# Minibinder mutations against a Flavobacterium DUF4844 protein

The target was a DUF4844 domain-containing protein from Flavobacterium.

Target sequence: MSKKEDLIIKLLELKSGCKFERNESLFYSGISDNALKMHLNKLLNNSIDDFIFKIKNGADKIEFQKLIEKGVNQFNSFNLDTEERERICLYYEEIMDIIKLESSDGILNKWMYGFDF

Starting binder sequence: VDDDETDEEIEESIEASLEWIEKKLEKLEKEKDDPIARRKYEVLRYYYDLLKEYLGLVRAGQPRDAFLEVKYKRFKRLYLEQLEKERKEEEEQ

In silico complex, binder last:
Amino acid sequence: MSKKEDLIIKLLELKSGCKFERNESLFYSGISDNALKMHLNKLLNNSIDDFIFKIKNGADKIEFQKLIEKGVNQFNSFNLDTEERERICLYYEEIMDIIKLESSDGILNKWMYGFDF
Amino acid sequence: VDDDETDEEIEESIEASLEWIEKKLEKLEKEKDDPIARRKYEVLRYYYDLLKEYLGLVRAGQPRDAFLEVKYKRFKRLYLEQLEKERKEEEEQ
């Protein structure tokens, strides 16, 4: 049983979930526009597939961080509010936790707020 | 991102965070003509106030408010990533 296989299983579980739904434990309202919800789900799932591909091919920390940047930039055209941007960051943090990546090198913070602190 | 922190661990984490925020706010106050600095100030002030409220609950032995705990965890991730980035930049100097 490979450690890579364990990570891929967890990413596939995240991919299969209904995302951007109301989550009371996170105080997240969910997306009411079904077309938008479906589009954001598809974009996130495509990003998860990119992570799966990189795991199979042996990526390093920097390559994963570039995937995070590519991933969050997919959402720029939707004019999302702060709540949606925060939720997206939480999904990428969940991916980071699955793949054991300790830091996005500030990419998530910069994308979320538009600046470094 | 583990939910198993003790009250003492949370208290220490918040105290470090508040100290770090205070230093940033002092610097940003001197840059009030910069729109980005004003935006940074607003975000850091938001978290500062929330963290102070949560610290008060923790020190008083009160139940952990669910909303404040979510915001604390969100800021903790932001803070730890920023500290690591600052540490790397110092090493490259």
């Amino acid at each position: 049983m490979s450690k890579k296989e364990d990570l891929i299983i967890k990413l596939l579980e995240l991919k299969s979930g209904c995302k951007f739904e109301r989550n009371e434990s996170l105080f997240y309202s969910g997306i009411s526009d079904n077309a938008l919800k479906m589009h954001l789900n598809k974009l996130l799932n495509n990003s998860i597939d990119d992570f799966i591909f990189k795991i199979k091919n042996g990526a390093d920390k920097i390559e994963f961080q570039k995937l995070i940047e590519k991933g969050v930039n997919q959402f720029n055209s939707f004019n999302l509010d702060t709540e949606e941007r925060e939720r997206i960051c939480l999904y990428y943090e969940e991916i980071m936790d699955i793949i054991k990546l300790e830091s996005s090198d500030g990419i998530l913070n910069k994308w979320m707020y538009g600046f470094d602190f | 991102v583990d939910d198993d922190e003790t009250d003492e661990e949370i208290e220490e984490s918040i105290e470090a965070s508040l100290e770090w925020i205070e230093k940033k706010l002092e610097k940003l106050e001197k840059e009030k003509d910069d729109p980005i600095a004003r935006r940074k100030y607003e975000v850091l002030r938001y978290y500062y106030d929330l963290l102070k409220e949560y610290l008060g609950l923790v020190r008083a032995g009160q139940p952990r408010d669910a909303f404040l705990e979510v915001k604390y965890k969100r800021f903790k991730r932001l803070y730890l990533e920023q500290l690591e980035k600052e540490r790397k930049e110092e090493e490259e100097q």

All structures and binding effects described here came from computation, not experiment.

## 1. p.Leu44Lys

The predicted effect of p.Leu44Lys, in binder helix 2, was negative. Leucine had rested against target Phe117, whereas lysine hydrogen-bonded to its backbone. Binder Trp20, Tyr47 and Phe75 gained contact with Phe117, but Lys24 and Lys40 lost their hydrogen bonds to the target backbone. A charged side chain probably suited this aromatic neighbor less well.

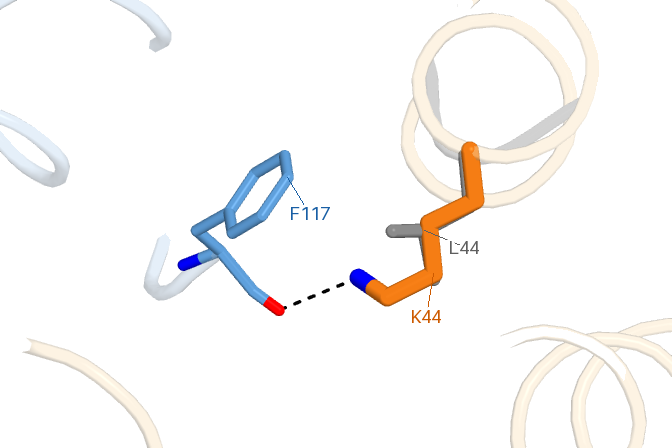
p.Leu44Lys beside Phe117, with the old side chain gray, the new one orange and target residues blue. In every panel, a dashed line is a polar contact in that particular model; some don't hold up in repeat predictions, and the text doesn't count them.

## 2. p.Lys40Val + p.Glu81Asn

Combining p.Lys40Val in helix 2 with p.Glu81Asn in helix 3 gave a large predicted loss. No reliable binding pose emerged. Lys40 had touched target Phe115 and bonded to the Asp116 backbone, while Glu81 had hydrogen-bonded to target loop residues Ser104 and Gly106. Both replacements were shorter, and either may have fallen out of reach.

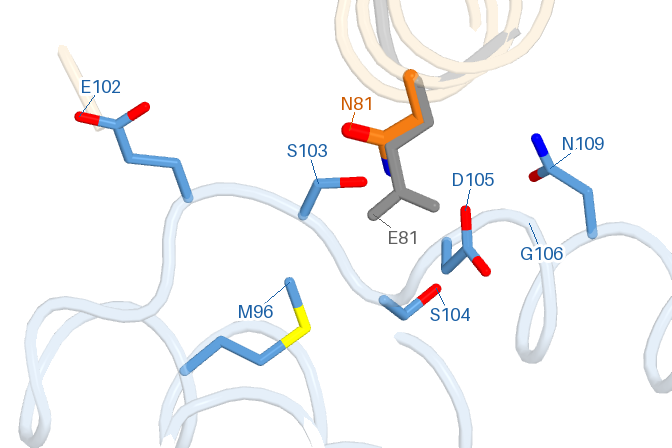
p.Glu81Asn overlaid on the earlier pose, near target Met96, Glu102 to Gly106 and Asn109.

## 3. p.Glu81Arg + p.Lys85Arg

The helix 3 pair p.Glu81Arg + p.Lys85Arg was computed to be strongly unfavorable. The binder could not be placed with confidence. Arginine might have preserved Lys85's salt bridge to target Asp116, but could not mimic Glu81 as an acceptor for backbone NH groups. That made position 81 the likelier, though unproven, cause.

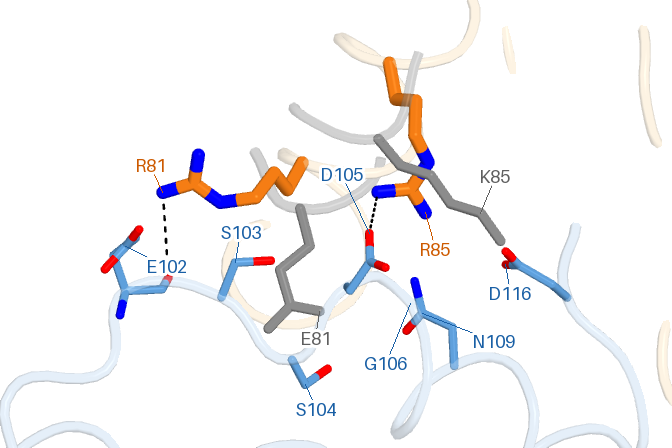
p.Glu81Arg + p.Lys85Arg with target Glu102 to Gly106, Asn109 and Asp116.

## 4. p.Leu78His + p.Gln82Val

A large predicted loss followed p.Leu78His + p.Gln82Val, also in helix 3. Leu78 had lain against target Asn109, Tyr113 and Phe117; histidine added a hydrogen bond to Asn109 but no longer reached Tyr113. Valine kept Gln82's contact with Phe117, while binder Lys24 and Ile36 lost their partners. Poorer nonpolar packing may have contributed, although the mutations were not separated.

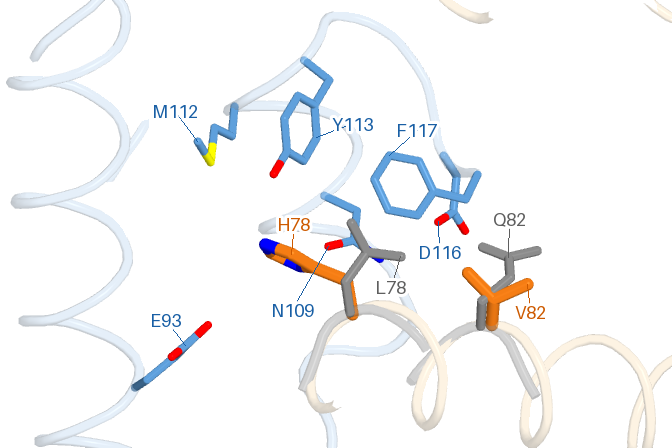
p.Leu78His + p.Gln82Val with target Asn109, Tyr113 and Phe117.

## 5. p.Val70Gln + p.Glu81Leu

For p.Val70Gln + p.Glu81Leu, the predicted effect was strongly negative. The modelled pose became uncertain. Val70, in helix 3, had offered a nonpolar surface to target Phe27, and glutamine made it polar. Leucine, in turn, could not form Glu81's side-chain hydrogen bonds to the target loop. Either mismatch could have been responsible.

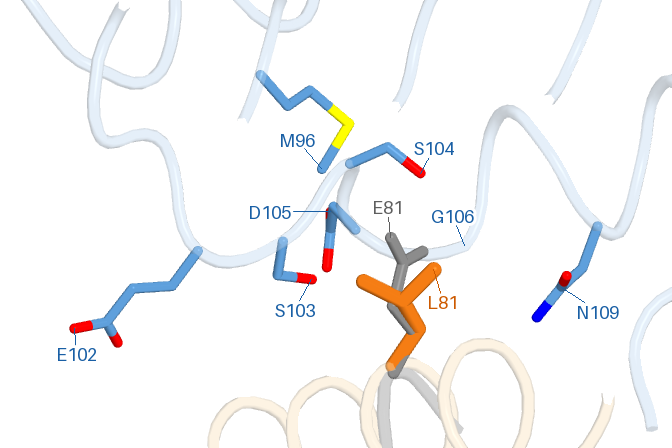
p.Glu81Leu superimposed on the earlier pose, near target Met96, Glu102 to Gly106 and Asn109.

## 6. p.Val43Phe

On its own, p.Val43Phe in helix 2 produced a large predicted loss. Valine had nestled against target Tyr113 and Phe117, and with phenylalanine no dependable arrangement was found. Since both side chains are hydrophobic, the ring was probably too bulky for the space.

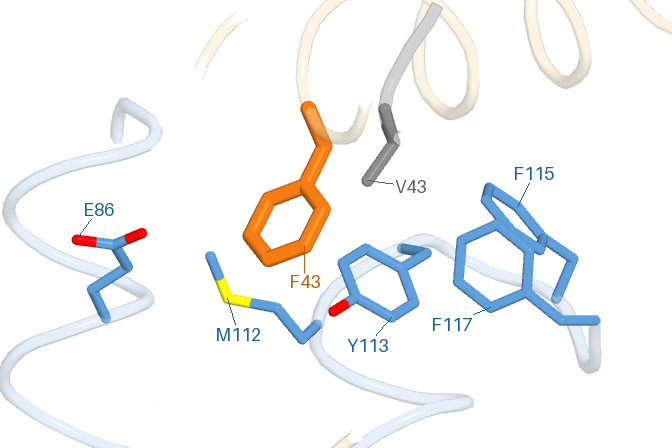
p.Val43Phe among target Met112, Tyr113, Phe115 and Phe117.

## 7. p.Lys27Glu + p.Arg74Lys

The predicted effect of p.Lys27Glu + p.Arg74Lys was neutral, and the starting design remained the current lead. Binder position 27, in helix 1, made no persistent target contact with either charge. In helix 3, Arg74 had formed salt bridges to target Glu86 and Glu93, and lysine kept only the one to Glu86. Retaining a positive charge there may have been enough.

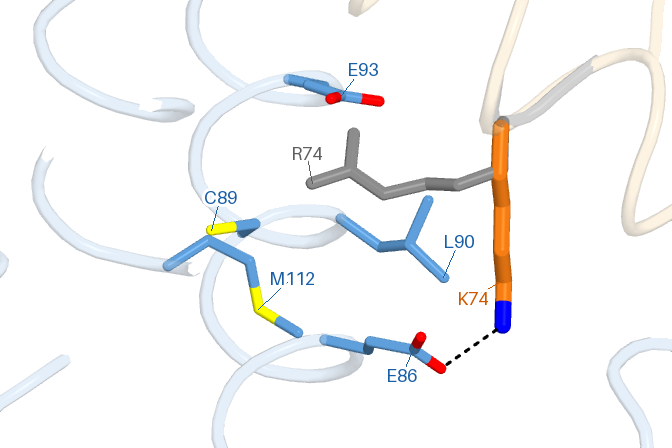
p.Arg74Lys facing target Glu86, Cys89, Leu90 and Glu93.

## 8. p.Leu44Arg + p.Arg77Gly

Together, p.Leu44Arg + p.Arg77Gly were computed to be highly unfavorable. The design had no trustworthy pose. Arginine put a charge where Leu44 had met target Phe117, much as lysine had in design 1. Glycine removed Arg77's contact with target Glu93 and its salt bridge to Asp97, and may also have destabilized helix 3.

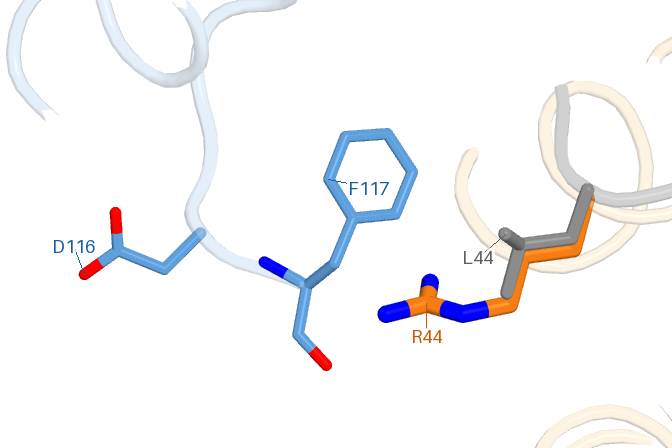
p.Leu44Arg laid over the earlier pose, beside target Asp116 and Phe117.

## 9. p.Glu81His

With p.Glu81His came a predicted gain, and this design became the current lead. Histidine gave up glutamate's hydrogen bonds to target Ser104 and Gly106, instead lying against Asp105 and Gly106 and bonding to Asp116. Binder Lys40 traded its Asp116 bond for contact with target Phe117, and Phe67 and Val70 reached target Leu26. A ring able both to pack and to donate a hydrogen bond apparently offered another way to hold this loop.

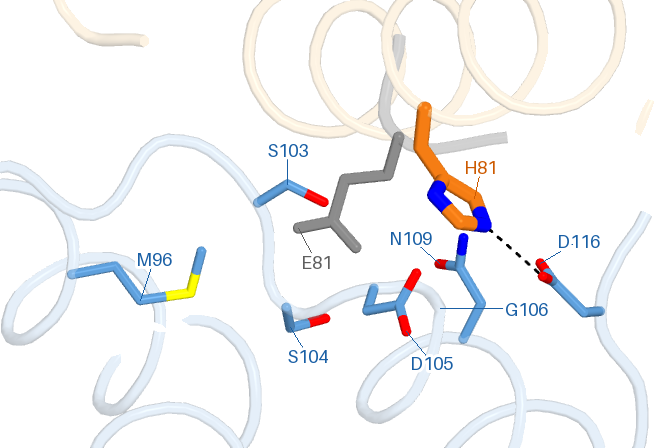
p.Glu81His with target Ser103 to Gly106, Asn109 and Asp116.

## 10. p.Ala66Arg + p.His81Glu

Against the new lead, p.Ala66Arg + p.His81Glu had a negative predicted effect. Ala66, in helix 3, had only grazed target Ser25, whereas arginine leaned on Phe27. Glutamate recovered its original loop bonds, and the contacts with target Leu26 disappeared. The reversal may simply have undone the previous gain, leaving arginine's own effect unclear.

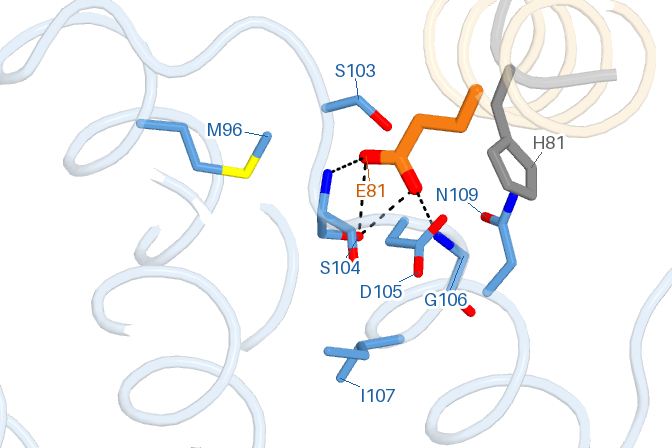
p.His81Glu beside target Ser103 to Ile107 and Asn109.

## 11. p.Lys85Leu

The mutation p.Lys85Leu was computed to be favorable and joined His81 in the current lead. Lysine's salt bridge to target Asp116 vanished, as did His81's bond to that residue, and leucine found no lasting partner. Binder Lys40 regained the Asp116 backbone, and Arg74 bonded to target Asn109. The benefit may have been indirect, since leucine's own contacts did not explain it.

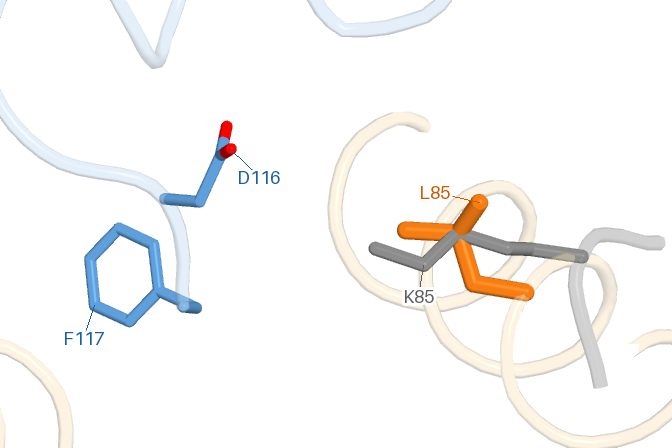
p.Lys85Leu near target Asp116 and Phe117.

## 12. p.Arg39Ser

Predicted binding was essentially unchanged by p.Arg39Ser in helix 2, so it was not carried forward. Serine touched target Phe115 as arginine had, and binder Arg77 added a salt bridge to target Glu93. Neither length nor charge seemed essential at position 39.

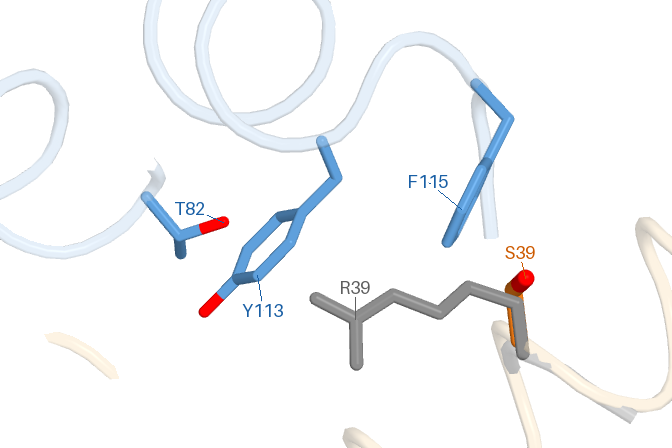
p.Arg39Ser with target Thr82, Tyr113 and Phe115.

## 13. p.Phe67Gln

In helix 3, p.Phe67Gln led to a large predicted loss. Phenylalanine had covered target Leu26 and Phe27, while glutamine touched only Phe27. The polar amide was presumably a poor substitute for an aromatic ring on this hydrophobic patch.

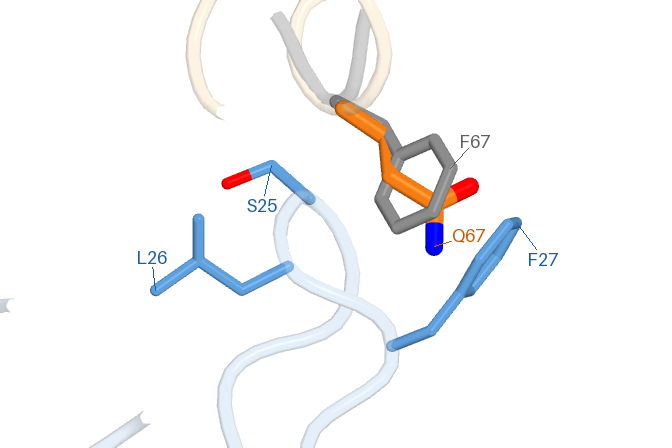
p.Phe67Gln opposite target Ser25, Leu26 and Phe27.

## 14. p.Gln82Tyr

The predicted effect of p.Gln82Tyr was strongly negative. Tyrosine kept glutamine's contact with target Phe117 and added hydrogen bonds to Asp116 and the Phe117 backbone. Further along the interface, however, binder Arg74 lost target Glu86 and Leu90. Accommodating the ring may have disturbed helix 3 more than the new bonds could repay.

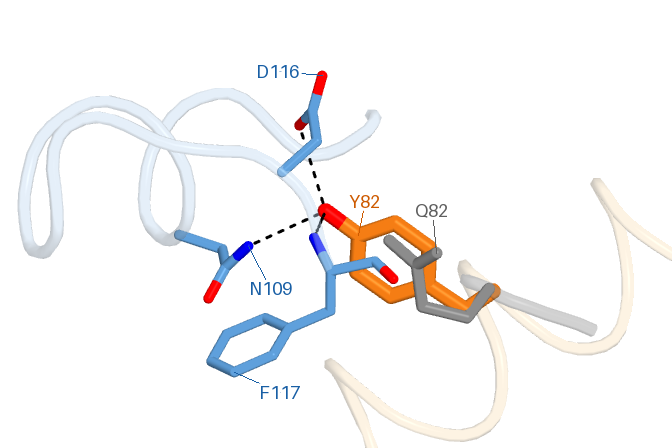
p.Gln82Tyr with target Asn109, Asp116 and Phe117.

## 15. p.Ile36Asn + p.Arg74Gln

The pair p.Ile36Asn + p.Arg74Gln was computed to be very unfavorable. In helix 2, asparagine lost isoleucine's contact with target Phe115. Gln74 only brushed the target, without arginine's salt bridges to Glu86 and Glu93 or its bond to Asn109. Given the tolerance for lysine in design 7, the missing charge was a plausible cause, but so was the lost packing at position 36.

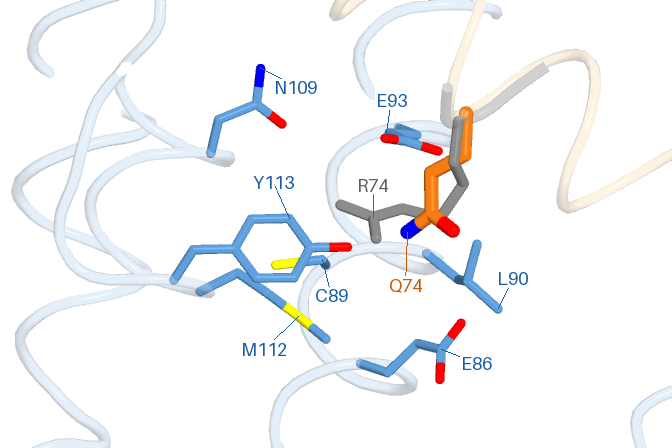
p.Arg74Gln near target Glu86, Cys89, Leu90, Glu93 and Asn109.

## 16. p.Gln82Ile

A large predicted loss resulted from p.Gln82Ile. Isoleucine still touched target Phe117, but binder Leu44 lost that residue and Tyr47 lost its hydrogen bond to target Tyr113. New bonds from binder Lys40, Phe67 and His81 did not compensate. Like tyrosine, and perhaps valine earlier, isoleucine may have fitted less easily than flexible glutamine.

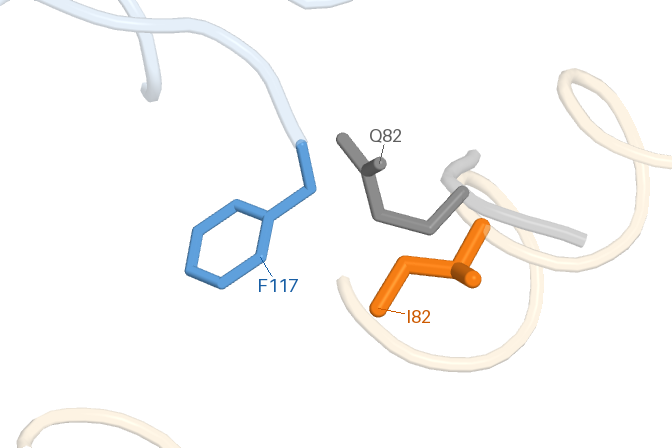
p.Gln82Ile beside target Phe117.

## 17. p.Arg77Phe + p.His81Glu

For p.Arg77Phe + p.His81Glu, the predicted effect was positive, and both mutations entered the current lead. Phenylalanine gave up arginine's salt bridge to target Asp97, kept contact with Glu93 and Met96, and reached Leu108. The pose shifted: Glu81 bonded to target Ser103, Ser104 and Gly106, and binder Ala66 and Val70 returned to target Phe27. Because glutamate had been part of a predicted loss in design 10, hydrophobic packing by Phe77 was an attractive explanation, but it was never tested alone.

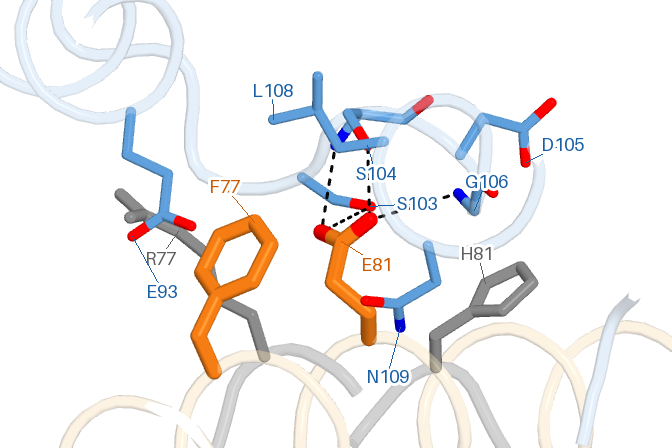
p.Arg77Phe + p.His81Glu with target Glu93, Ser103 to Gly106, Leu108 and Asn109.

## 18. p.Glu11Ile

The helix 1 mutation p.Glu11Ile was computed to be neutral and was not kept. Neither side chain engaged the target consistently, which probably explained the indifference.

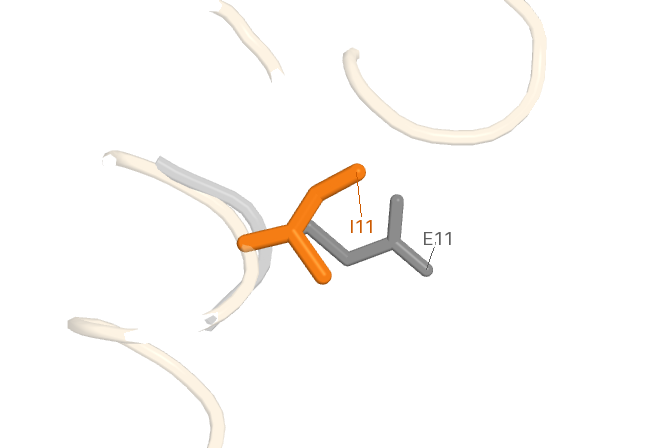
p.Glu11Ile, with no target residue close enough to be drawn.

## What the predictions favor

Design 17 was the best overall, with a confidently modelled interface and a large predicted gain over the start. Position 81 had returned to glutamate, so the net change was p.Arg77Phe + p.Lys85Leu. In this complex, Leu85 lay against target Asp105 and Gly106.

Final binder sequence: VDDDETDEEIEESIEASLEWIEKKLEKLEKEKDDPIARRKYEVLRYYYDLLKEYLGLVRAGQPRDAFLEVKYKRFKFLYLEQLELERKEEEEQ

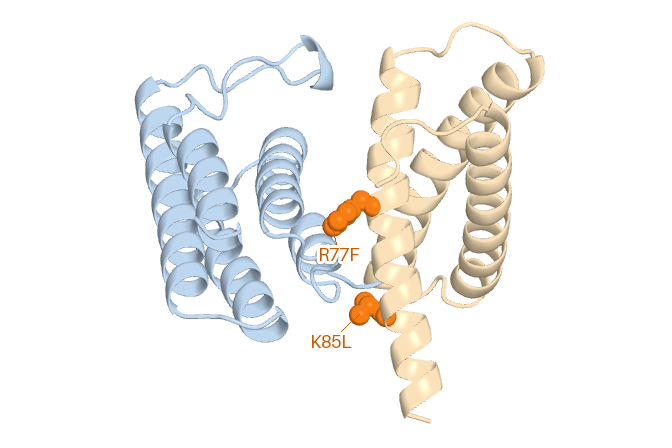
The final complex, with the target pale blue, the binder pale orange and side chains that differ from the start as orange spheres.

The predictions favored nonpolar cover for the target's aromatic residues: a compact Val43 against Tyr113 and Phe117, Leu44 against Phe117, and Phe67 against Phe27. Binder Ile36, Val70 and Leu78 served similar roles, although they were only mutated in pairs. The best design also placed Phe77 against target Met96 and Leu108, and preferred leucine to lysine at position 85.

Among polar positions, the results pointed to a positive charge at binder position 74, facing target Glu86 and Glu93, and to glutamine at 82. Position 81 worked with glutamate or histidine against the target's Ser103 to Gly106 loop, while designs with asparagine, arginine or leucine there lost a clear pose. Binder positions 11, 27 and 39 appeared tolerant.

The predictions argued against bulk at binder position 43, positive charge at 44, a polar amide at 67, and tyrosine or β-branched residues at 82. Extra hydrogen bonds were no guarantee of a predicted gain when established contacts were lost elsewhere.